Reading the interface of a minibinder designed against RuvC

The target is bacterial RuvC, the endodeoxyribonuclease that resolves Holliday junctions: MKSRVLGVDPGSAATGWALVTAEGNRFRVEDSGVVRTPSGERAQRLAVLFKEFSTIVERLKPECAAVESGFFGKNPKSGLSLAESRGVLLAALGLQNISVHSYSPAEVKSAIVGNGRADKQQIVYMVVRLLALSKNPPQDAADAMAIAMTHLQLRKWPGR

The starting binder has 80 residues: NPQLEADRAHVAALTAEIEKLIDAAAEIQYALANTAPDSPGGEEKREFYKRGIRVVKRTLAIYLQDRVDTIADIRELLAQ

Modelled complex:
């Protein structure tokens, strides 16, 4: 069975995305990138994010999306901004009838590195090796790849 | 036989991915062997490498089982 999962790493200034294809248990990165919002008013930046991400979703036509769930740390302002960006991405996916699966940062890190508190370099290190990438992707794209792989690994887990 | 062709292609794809995972495990094992426990941050790096090897080996075990199952399916089709 072939599955095409769009991994999405929401961010206030940069959103990573990656289309990971599974053929049975084999994973391959079909395409990846980052949506960067320009400086300016928040409403306009969110509109740019929505428009650009919607175009990407229309082009890629994924079967579903795996999106990192929001996490509110000790800085409420950054948490609100992240939640706004995430909400925009969910709306874009919803308008195109793309089902969404959410994974916490700890779930992604545990699945990819074996440690729920892994740092960013550790995520890139493991993604490159698990997907046999020829060069290091940008951090935000690597995070999106990790999110997509987390979905593909968990949905294939036989236990019930 | 379309099913036989599909199963043979799947075995070939799994074999290629298994080889990449073996190479990845060997690379991480090499990094582990070259990280002294008493170097700066050495114990933490070694633990990261050990966990990484376990993740690679888990993925490898899944692919190996899929290949075994697919080969068994091929053998059954050929015996008919």
């Amino acid at each position: 069975m072939k599955s095409r999962v769009l991994g999405v790493d929401p961010g206030s200034a940069a959103t990573g995305w990656a289309l990971v294809t599974a053929e049975g248990n084999r994973f391959r990165v079909e395409d990846s990138g980052v949506v960067r919002t320009p400086s300016g008013e928040r409403a306009q930046r969110l509109a740019v994010l929505f428009k650009e991400f919607s175009t990407i979703v229309e082009r890629l036509k994924p079967e579903c999306a795996a999106v990192e769930s929001g996490f509110f740390g000790k800085n409420p302002k950054s948490g609100l901004s992240l939640a706004e960006s995430r909400g925009v991405l969910l709306a874009a996916l919803g308008l195109q009838n793309i089902s969404v699966h959410s994974y916490s940062p700890a779930e992604v890190k545990s699945a990819i590195v074996g440690n729920g508190r892994a740092d960013k370099q550790q995520i890139v290190y493991m993604v490159v090796r698990l997907l046999a990438l020829s060069k290091n992707p940008p951090q935000d794209a690597a995070d999106a790849m990790a999110i997509a792989m987390t979905h593909l690994q968990l949905r294939k887990w036989p236990g019930r | 036989n379309p099913q036989l062709e599909a199963d043979r292609a799947h075995v070939a794809a799994l074999t290629a991915e298994i080889e990449k995972l073996i190479d990845a495990a060997a690379e991480i094992q090499y990094a582990l062997a070259n990280t002294a426990p008493d170097s700066p941050g050495g114990e933490e790096k070694r633990e990261f490498y050990k966990r990484g090897i376990r993740v690679v080996k888990r993925t490898l075990a899944i692919y190996l089982q899929d290949r075994v199952d697919t080969i068994a399916d091929i053998r059954e089709l050929l015996a008919q």

Two binder helices face a mostly helical site on RuvC. The target offers a hydrophobic patch of Ile112, Val113, Tyr125, Met126 and Leu130, with Arg129 alongside, and more polar ground at Asn115 and at Asn25 and Arg26. All structures and binding effects described here are computed, not measured. Each mutant makes one change to the reference, the best design so far, and is compared with it.

We begin with R51Q on the binder's second helix, where Arg51 rests against target Asn115. The mutant ranks about level with the reference, so arginine stays. Glutamine touches target Gly114 as well as Asn115, while binder Tyr49 loses contact with target Tyr125 and binder Tyr63 loses a hydrogen bond. The positive charge appears dispensable here.

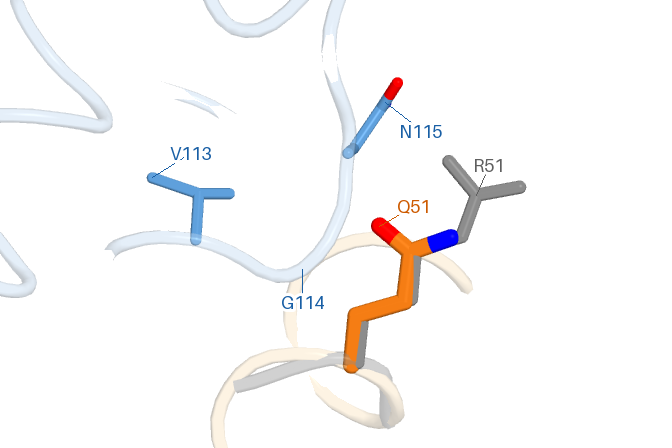
R51Q is shown with the old side chain in gray, the new one in orange, and target Val113, Gly114 and Asn115 in blue. Here and below, any dashes link polar atoms that lie close in one sampled model; the text follows the consensus of the predictions, so the two can differ.

I28L alters the first helix, where Ile28 lies against target Tyr125 and Arg129. The calculation disfavors it, and it is dropped. The mutant cannot be placed reliably on RuvC, leaving no new contacts to read. Since leucine and isoleucine are isomers, side-chain shape probably matters here.

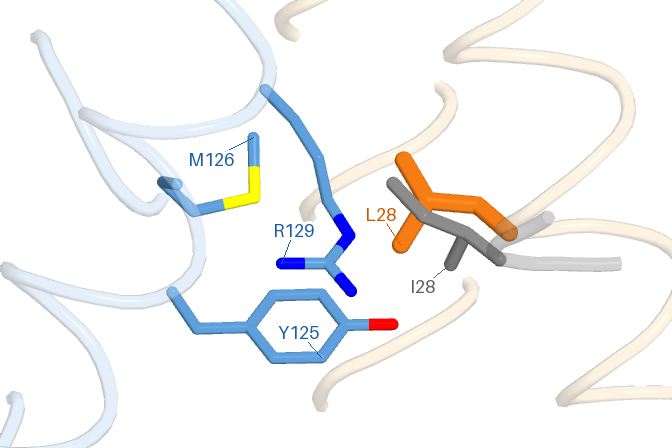
I28L is shown beside target Tyr125, Met126 and Arg129.

Y63L replaces a second-helix tyrosine that touches target Asn25 and Arg26 and hydrogen bonds to the Asn25 backbone. This mutant ranks better and becomes the reference. Leucine retains only the packing against Asn25, so the contacts do not explain the gain. Its greater preference for a helix may contribute.

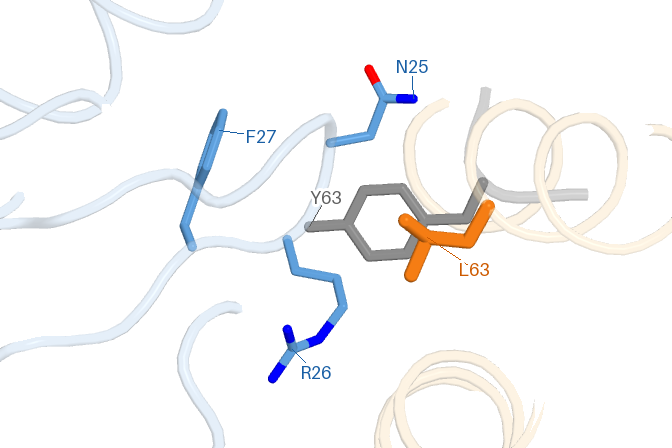
Y63L is shown with target Asn25, Arg26 and Phe27.

With Leu63 in place, I28L again replaces the isoleucine that meets target Tyr125 and Arg129. It ranks far worse, and Ile28 stays. Once more no dependable complex emerges, which suggests that isoleucine's branch near the backbone gives a fit that leucine cannot copy.

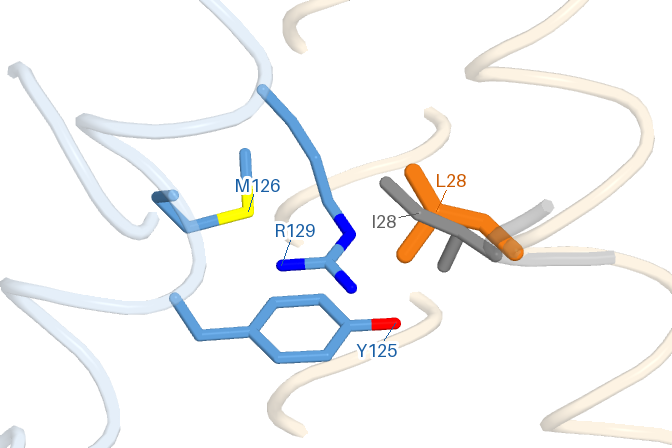
I28L is overlaid on the reference pose near target Tyr125, Met126 and Arg129.

F48G acts on the second helix, where Phe48 contacts target Val113, Gln122, Tyr125 and Met126. It is predicted to diminish binding greatly and is set aside. The mutant's placement is uncertain. Glycine probably leaves the hydrophobic patch uncovered, and its flexibility may also loosen the helix.

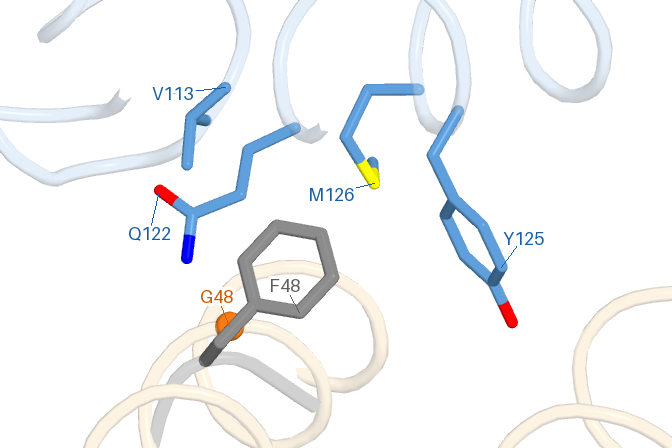
F48G is overlaid on the reference pose among target Val113, Gln122, Tyr125 and Met126.

One helical turn along, G52F replaces a glycine that only grazes target Val113 and Met126. The mutant is far inferior by the score, so glycine remains. No trustworthy bound arrangement is found. A glycine with little contact can mark either an empty pocket or a close approach, and this result suggests the latter.

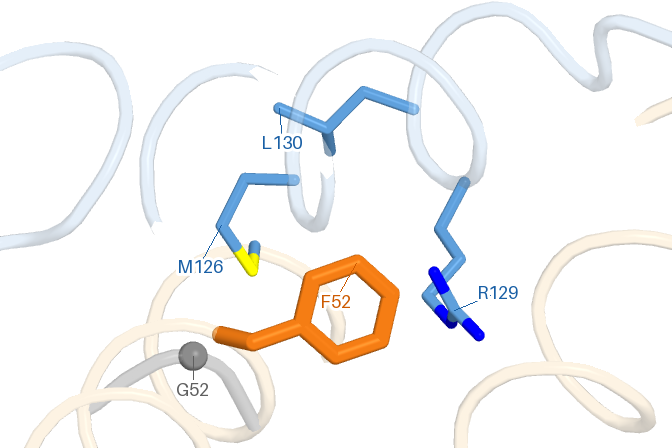
G52F is overlaid on the reference pose by target Met126, Arg129 and Leu130.

R51S changes an arginine that, in the present reference, touches target Asn115 and hydrogen bonds to the Gly114 backbone. The calculation favors it, and Ser51 is carried forward with Leu63. Serine hydrogen bonds to the backbone of target Val113 and Gly114. A short polar side chain may suit this stretch of main chain better than the longer, more flexible arginine or glutamine.

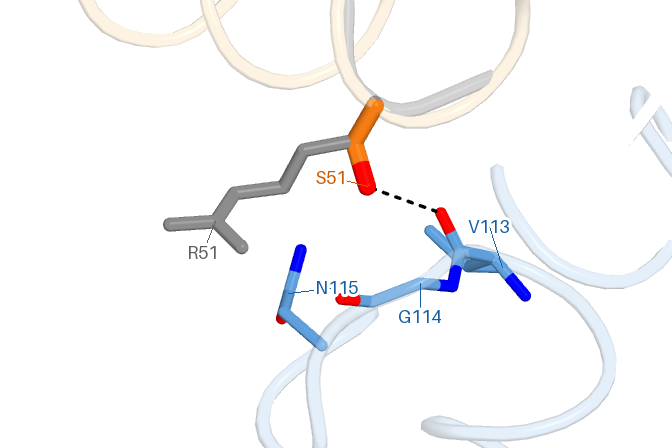
R51S is shown with target Val113, Gly114 and Asn115.

L63Y puts tyrosine back where Leu63 leans on target Asn25. It ranks worse, and leucine is retained. Tyrosine touches target Asn25 and Arg26 and hydrogen bonds to the Phe27 backbone. Elsewhere, binder His10 reaches target Glu23, binder Asp66 shifts its hydrogen bond to the backbone of target Asn25, and binder Ser51 loses its bond to target Gly114. These rearrangements may cost more than the added contacts repay.

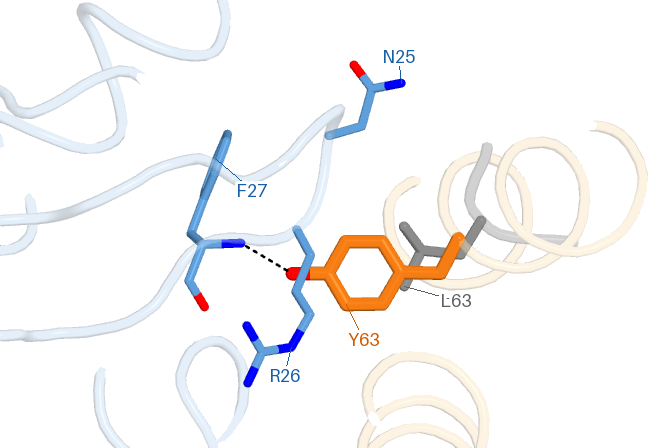
L63Y is shown beside target Asn25, Arg26 and Phe27.

G52F is now made next to Ser51, with the glycine still just brushing target Val113 and Met126. It is strongly disfavored by the calculation and is not kept. The ring lies on target Met126 and Arg129, but binder Ile28, Ser51 and Val55 lose interactions with target Arg129, Gly114 and Ile112, respectively. It seems to wedge the surfaces apart.

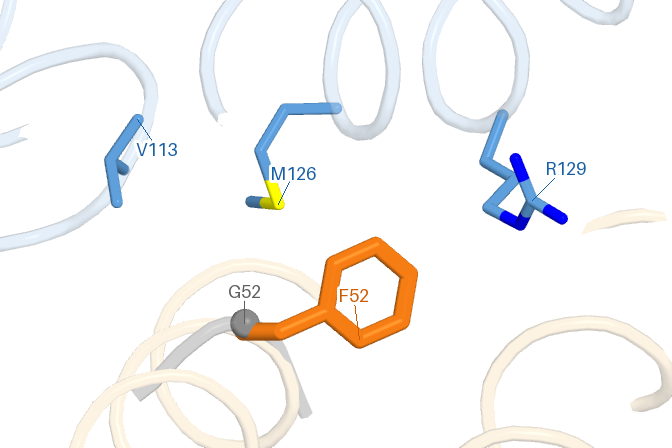
G52F is shown with target Val113, Met126 and Arg129.

I28A shortens the isoleucine lying against target Tyr125 and Arg129. The mutant ranks far worse and is discarded. It gives no reliable model of the complex. Taken with the leucine results, this suggests that the position needs both the bulk and the shape of isoleucine.

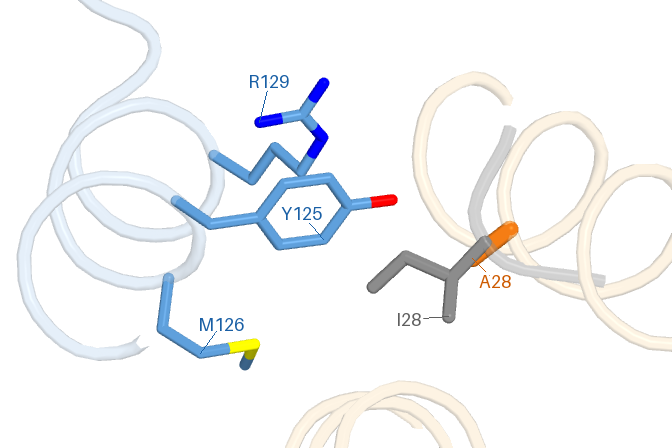
I28A is overlaid on the reference pose near target Tyr125, Met126 and Arg129.

A24Q sits a turn earlier on the first helix, where Ala24 touches target Arg129. The change is predicted to diminish binding sharply, so alanine stays. Where this mutant would sit is unclear, but a space that suits a methyl group may be too tight for glutamine.

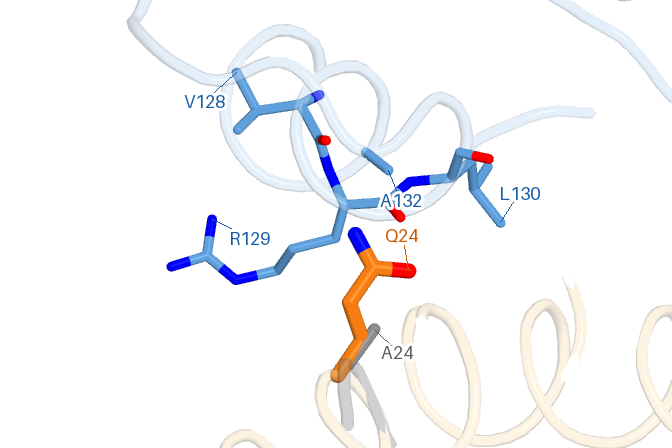
A24Q is overlaid on the reference pose by target Val128, Arg129, Leu130 and Ala132.

Y49M replaces a second-helix tyrosine in only glancing contact with target Tyr125. By the score it is far inferior, and the reference stands. No convincing complex results, and so slight a contact does not account for the loss. The ring may instead support the binder's own fold.

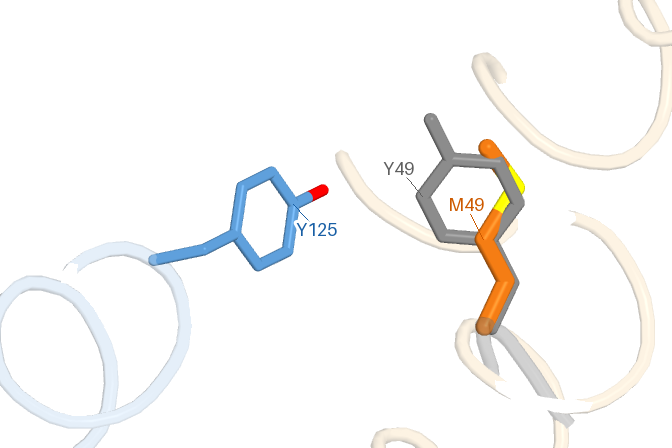
Y49M is overlaid on the reference pose next to target Tyr125.

E17H changes a first-helix glutamate that lies along target Arg26 and forms a salt bridge with it. It is predicted to boost binding greatly, and His17 joins Ser51 and Leu63 in the reference. Histidine hydrogen bonds to target Arg26 and the Leu130 backbone while nestling against Arg26, Leu131 and Ala132. Its compact polar ring probably helps by bridging the target's strand and helix. Binder His10 and Leu63 also gain contact with target Glu23 and Arg26, respectively, though binder Arg58 loses its hydrogen bond to the backbone of target Ala111.

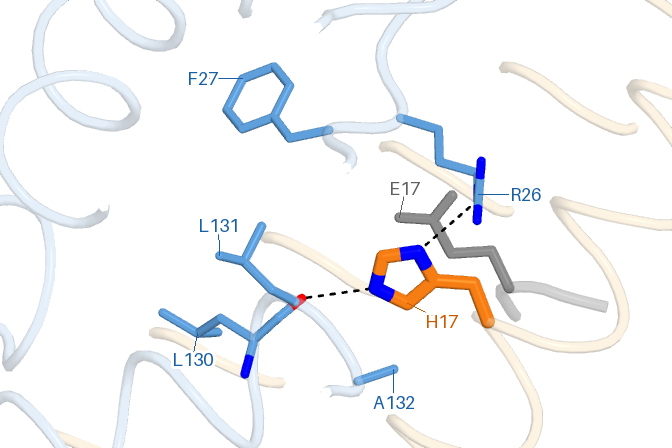
E17H is shown among target Arg26, Phe27, Leu130, Leu131 and Ala132.

L21W enlarges a first-helix leucine that meets target Leu130. The calculation strongly disfavors it, and Leu21 stays. The mutant has no well-defined position on the target. Tryptophan is presumably too bulky for a spot where two leucines pack together.

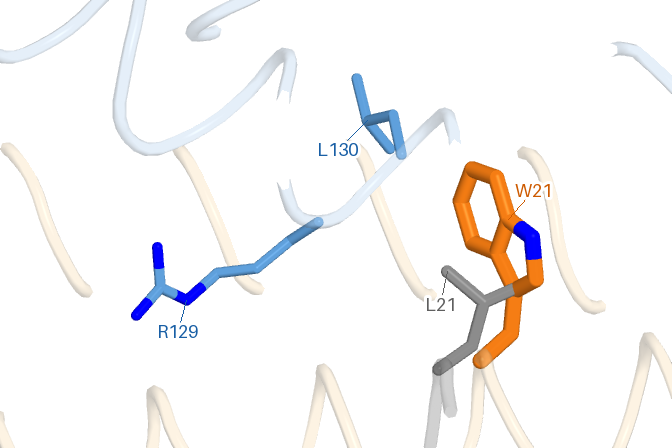
L21W is shown with target Arg129 and Leu130.

G52L places an aliphatic side chain where glycine skims target Val113 and Met126. It ranks worse and is dropped. Leucine reaches target Val113, Tyr125 and Met126, and binder Glu27 and Val56 gain contacts, but binder Phe48 loses Tyr125 and Met126 of the target. Like phenylalanine here, leucine appears to make room at the expense of existing packing.

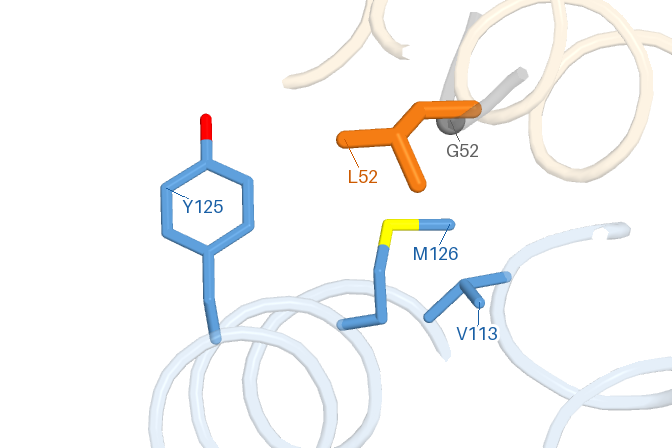
G52L is shown beside target Val113, Tyr125 and Met126.

F48Y adds a hydroxyl to the ring seated among target Val113, Gln122, Tyr125 and Met126. The result is far inferior by the score, so phenylalanine remains. Tyrosine touches target Asn115, Ala118 and Gln122 and hydrogen bonds to the Arg117 backbone. The hydroxyl's need for a polar partner probably draws the ring off the hydrophobic patch.

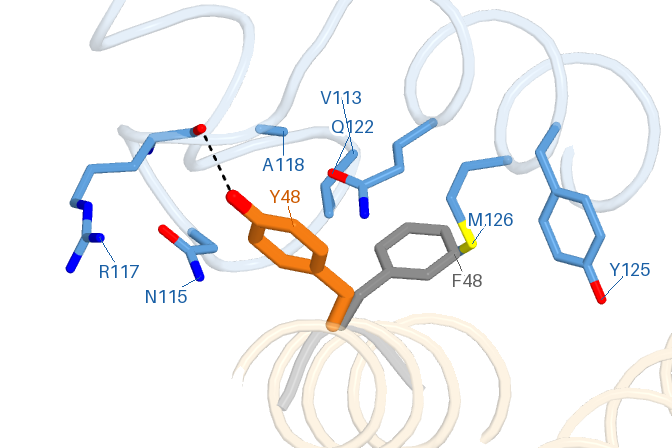
F48Y is shown with target Val113, Asn115, Arg117, Ala118, Gln122, Tyr125 and Met126.

L63G replaces the leucine that now touches both Asn25 and Arg26 of the target. This mutant ranks far worse and is set aside. Glycine makes no lasting contact, binder Leu14 parts from target Arg26, and binder His17 loses its hydrogen bonds. New interactions, including a salt bridge from binder Asp73 to target Arg160, do not compensate. A substantial side chain here likely steadies both the helix and the surrounding interface.

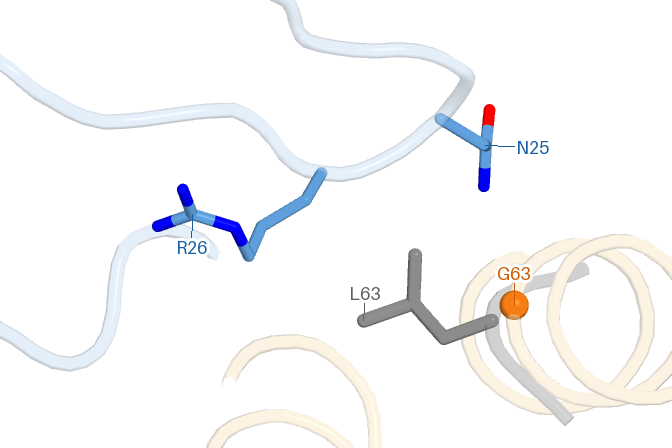
L63G is shown next to target Asn25 and Arg26.

L63Y is made with His17 present, replacing the same leucine against target Asn25 and Arg26. The ranking is essentially unchanged, and Leu63 stays. Tyrosine preserves that packing and adds a hydrogen bond to the backbone of target Phe27. This time nothing is lost elsewhere, which may be why the earlier penalty disappears: a change's effect depends on its background.

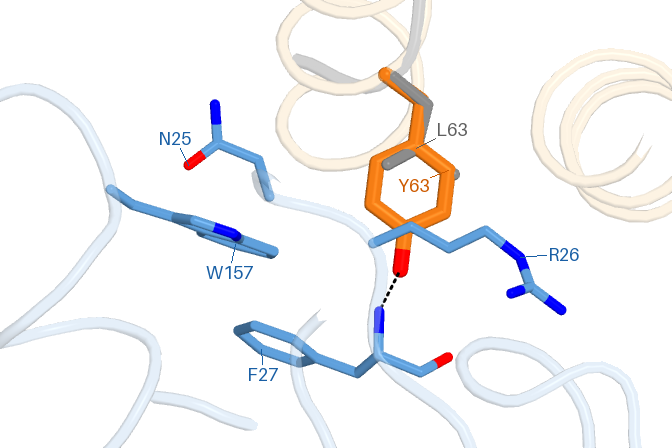
L63Y is shown with target Asn25, Arg26, Phe27 and Trp157.

V55Y replaces a second-helix valine in contact with target Ile112, Val113, Met126 and Leu130. The calculation has no clear preference, so valine is retained. Tyrosine lies along target Ala111 through Gly114 and hydrogen bonds to the Ser110 backbone, giving up Met126 and Leu130, while binder Leu63 leaves target Asn25. Gains and losses seem to cancel.

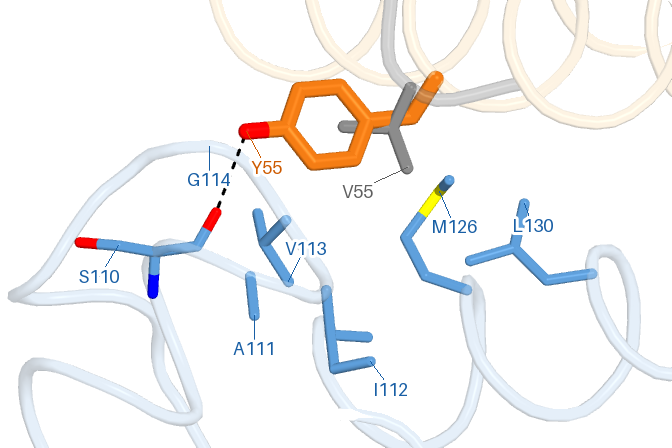
V55Y is shown among target Ser110 through Gly114, Met126 and Leu130.

The best design overall carries E17H, R51S and Y63L, ranks far better than the start, and has a confidently predicted interface. Its sequence is: NPQLEADRAHVAALTAHIEKLIDAAAEIQYALANTAPDSPGGEEKREFYKSGIRVVKRTLAILLQDRVDTIADIRELLAQ

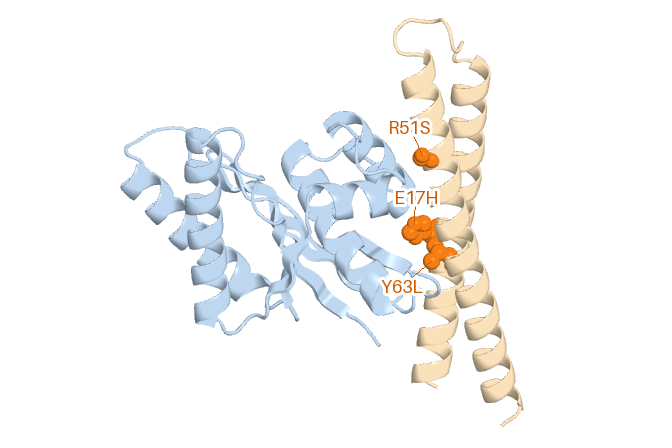
The whole final complex is shown with the target in pale blue, the binder in pale orange, and the side chains that differ from the start as orange spheres.

The predictions favor a binder that fits closely over RuvC's hydrophobic patch. On the second helix, that means phenylalanine at 48 against target Val113, Tyr125 and Met126, with glycine at 52 leaving room for a close approach. Position 55 accepts valine or tyrosine, and tyrosine is preferred to methionine at 49 despite its scant contact. On the first helix, binder Leu21 meets target Leu130, a small Ala24 meets target Arg129, and a branched Ile28 meets target Tyr125. Binder Glu27 forms a salt bridge with target Arg129, though no mutant tests it.

At the polar edges, the predictions favor histidine at binder position 17, linking target Arg26 to the Leu130 backbone, and a small polar serine at 51 beside target Gly114. Position 63 needs a side chain that covers target Asn25 and Arg26, with leucine matching or outranking tyrosine.

The changes to avoid are added bulk at binder positions 21, 24 and 52, a smaller or differently branched residue at 28, glycine at 48 or 63, and a hydroxyl on the ring at 48. For this target, a new modelled contact should always be weighed against the packing it displaces.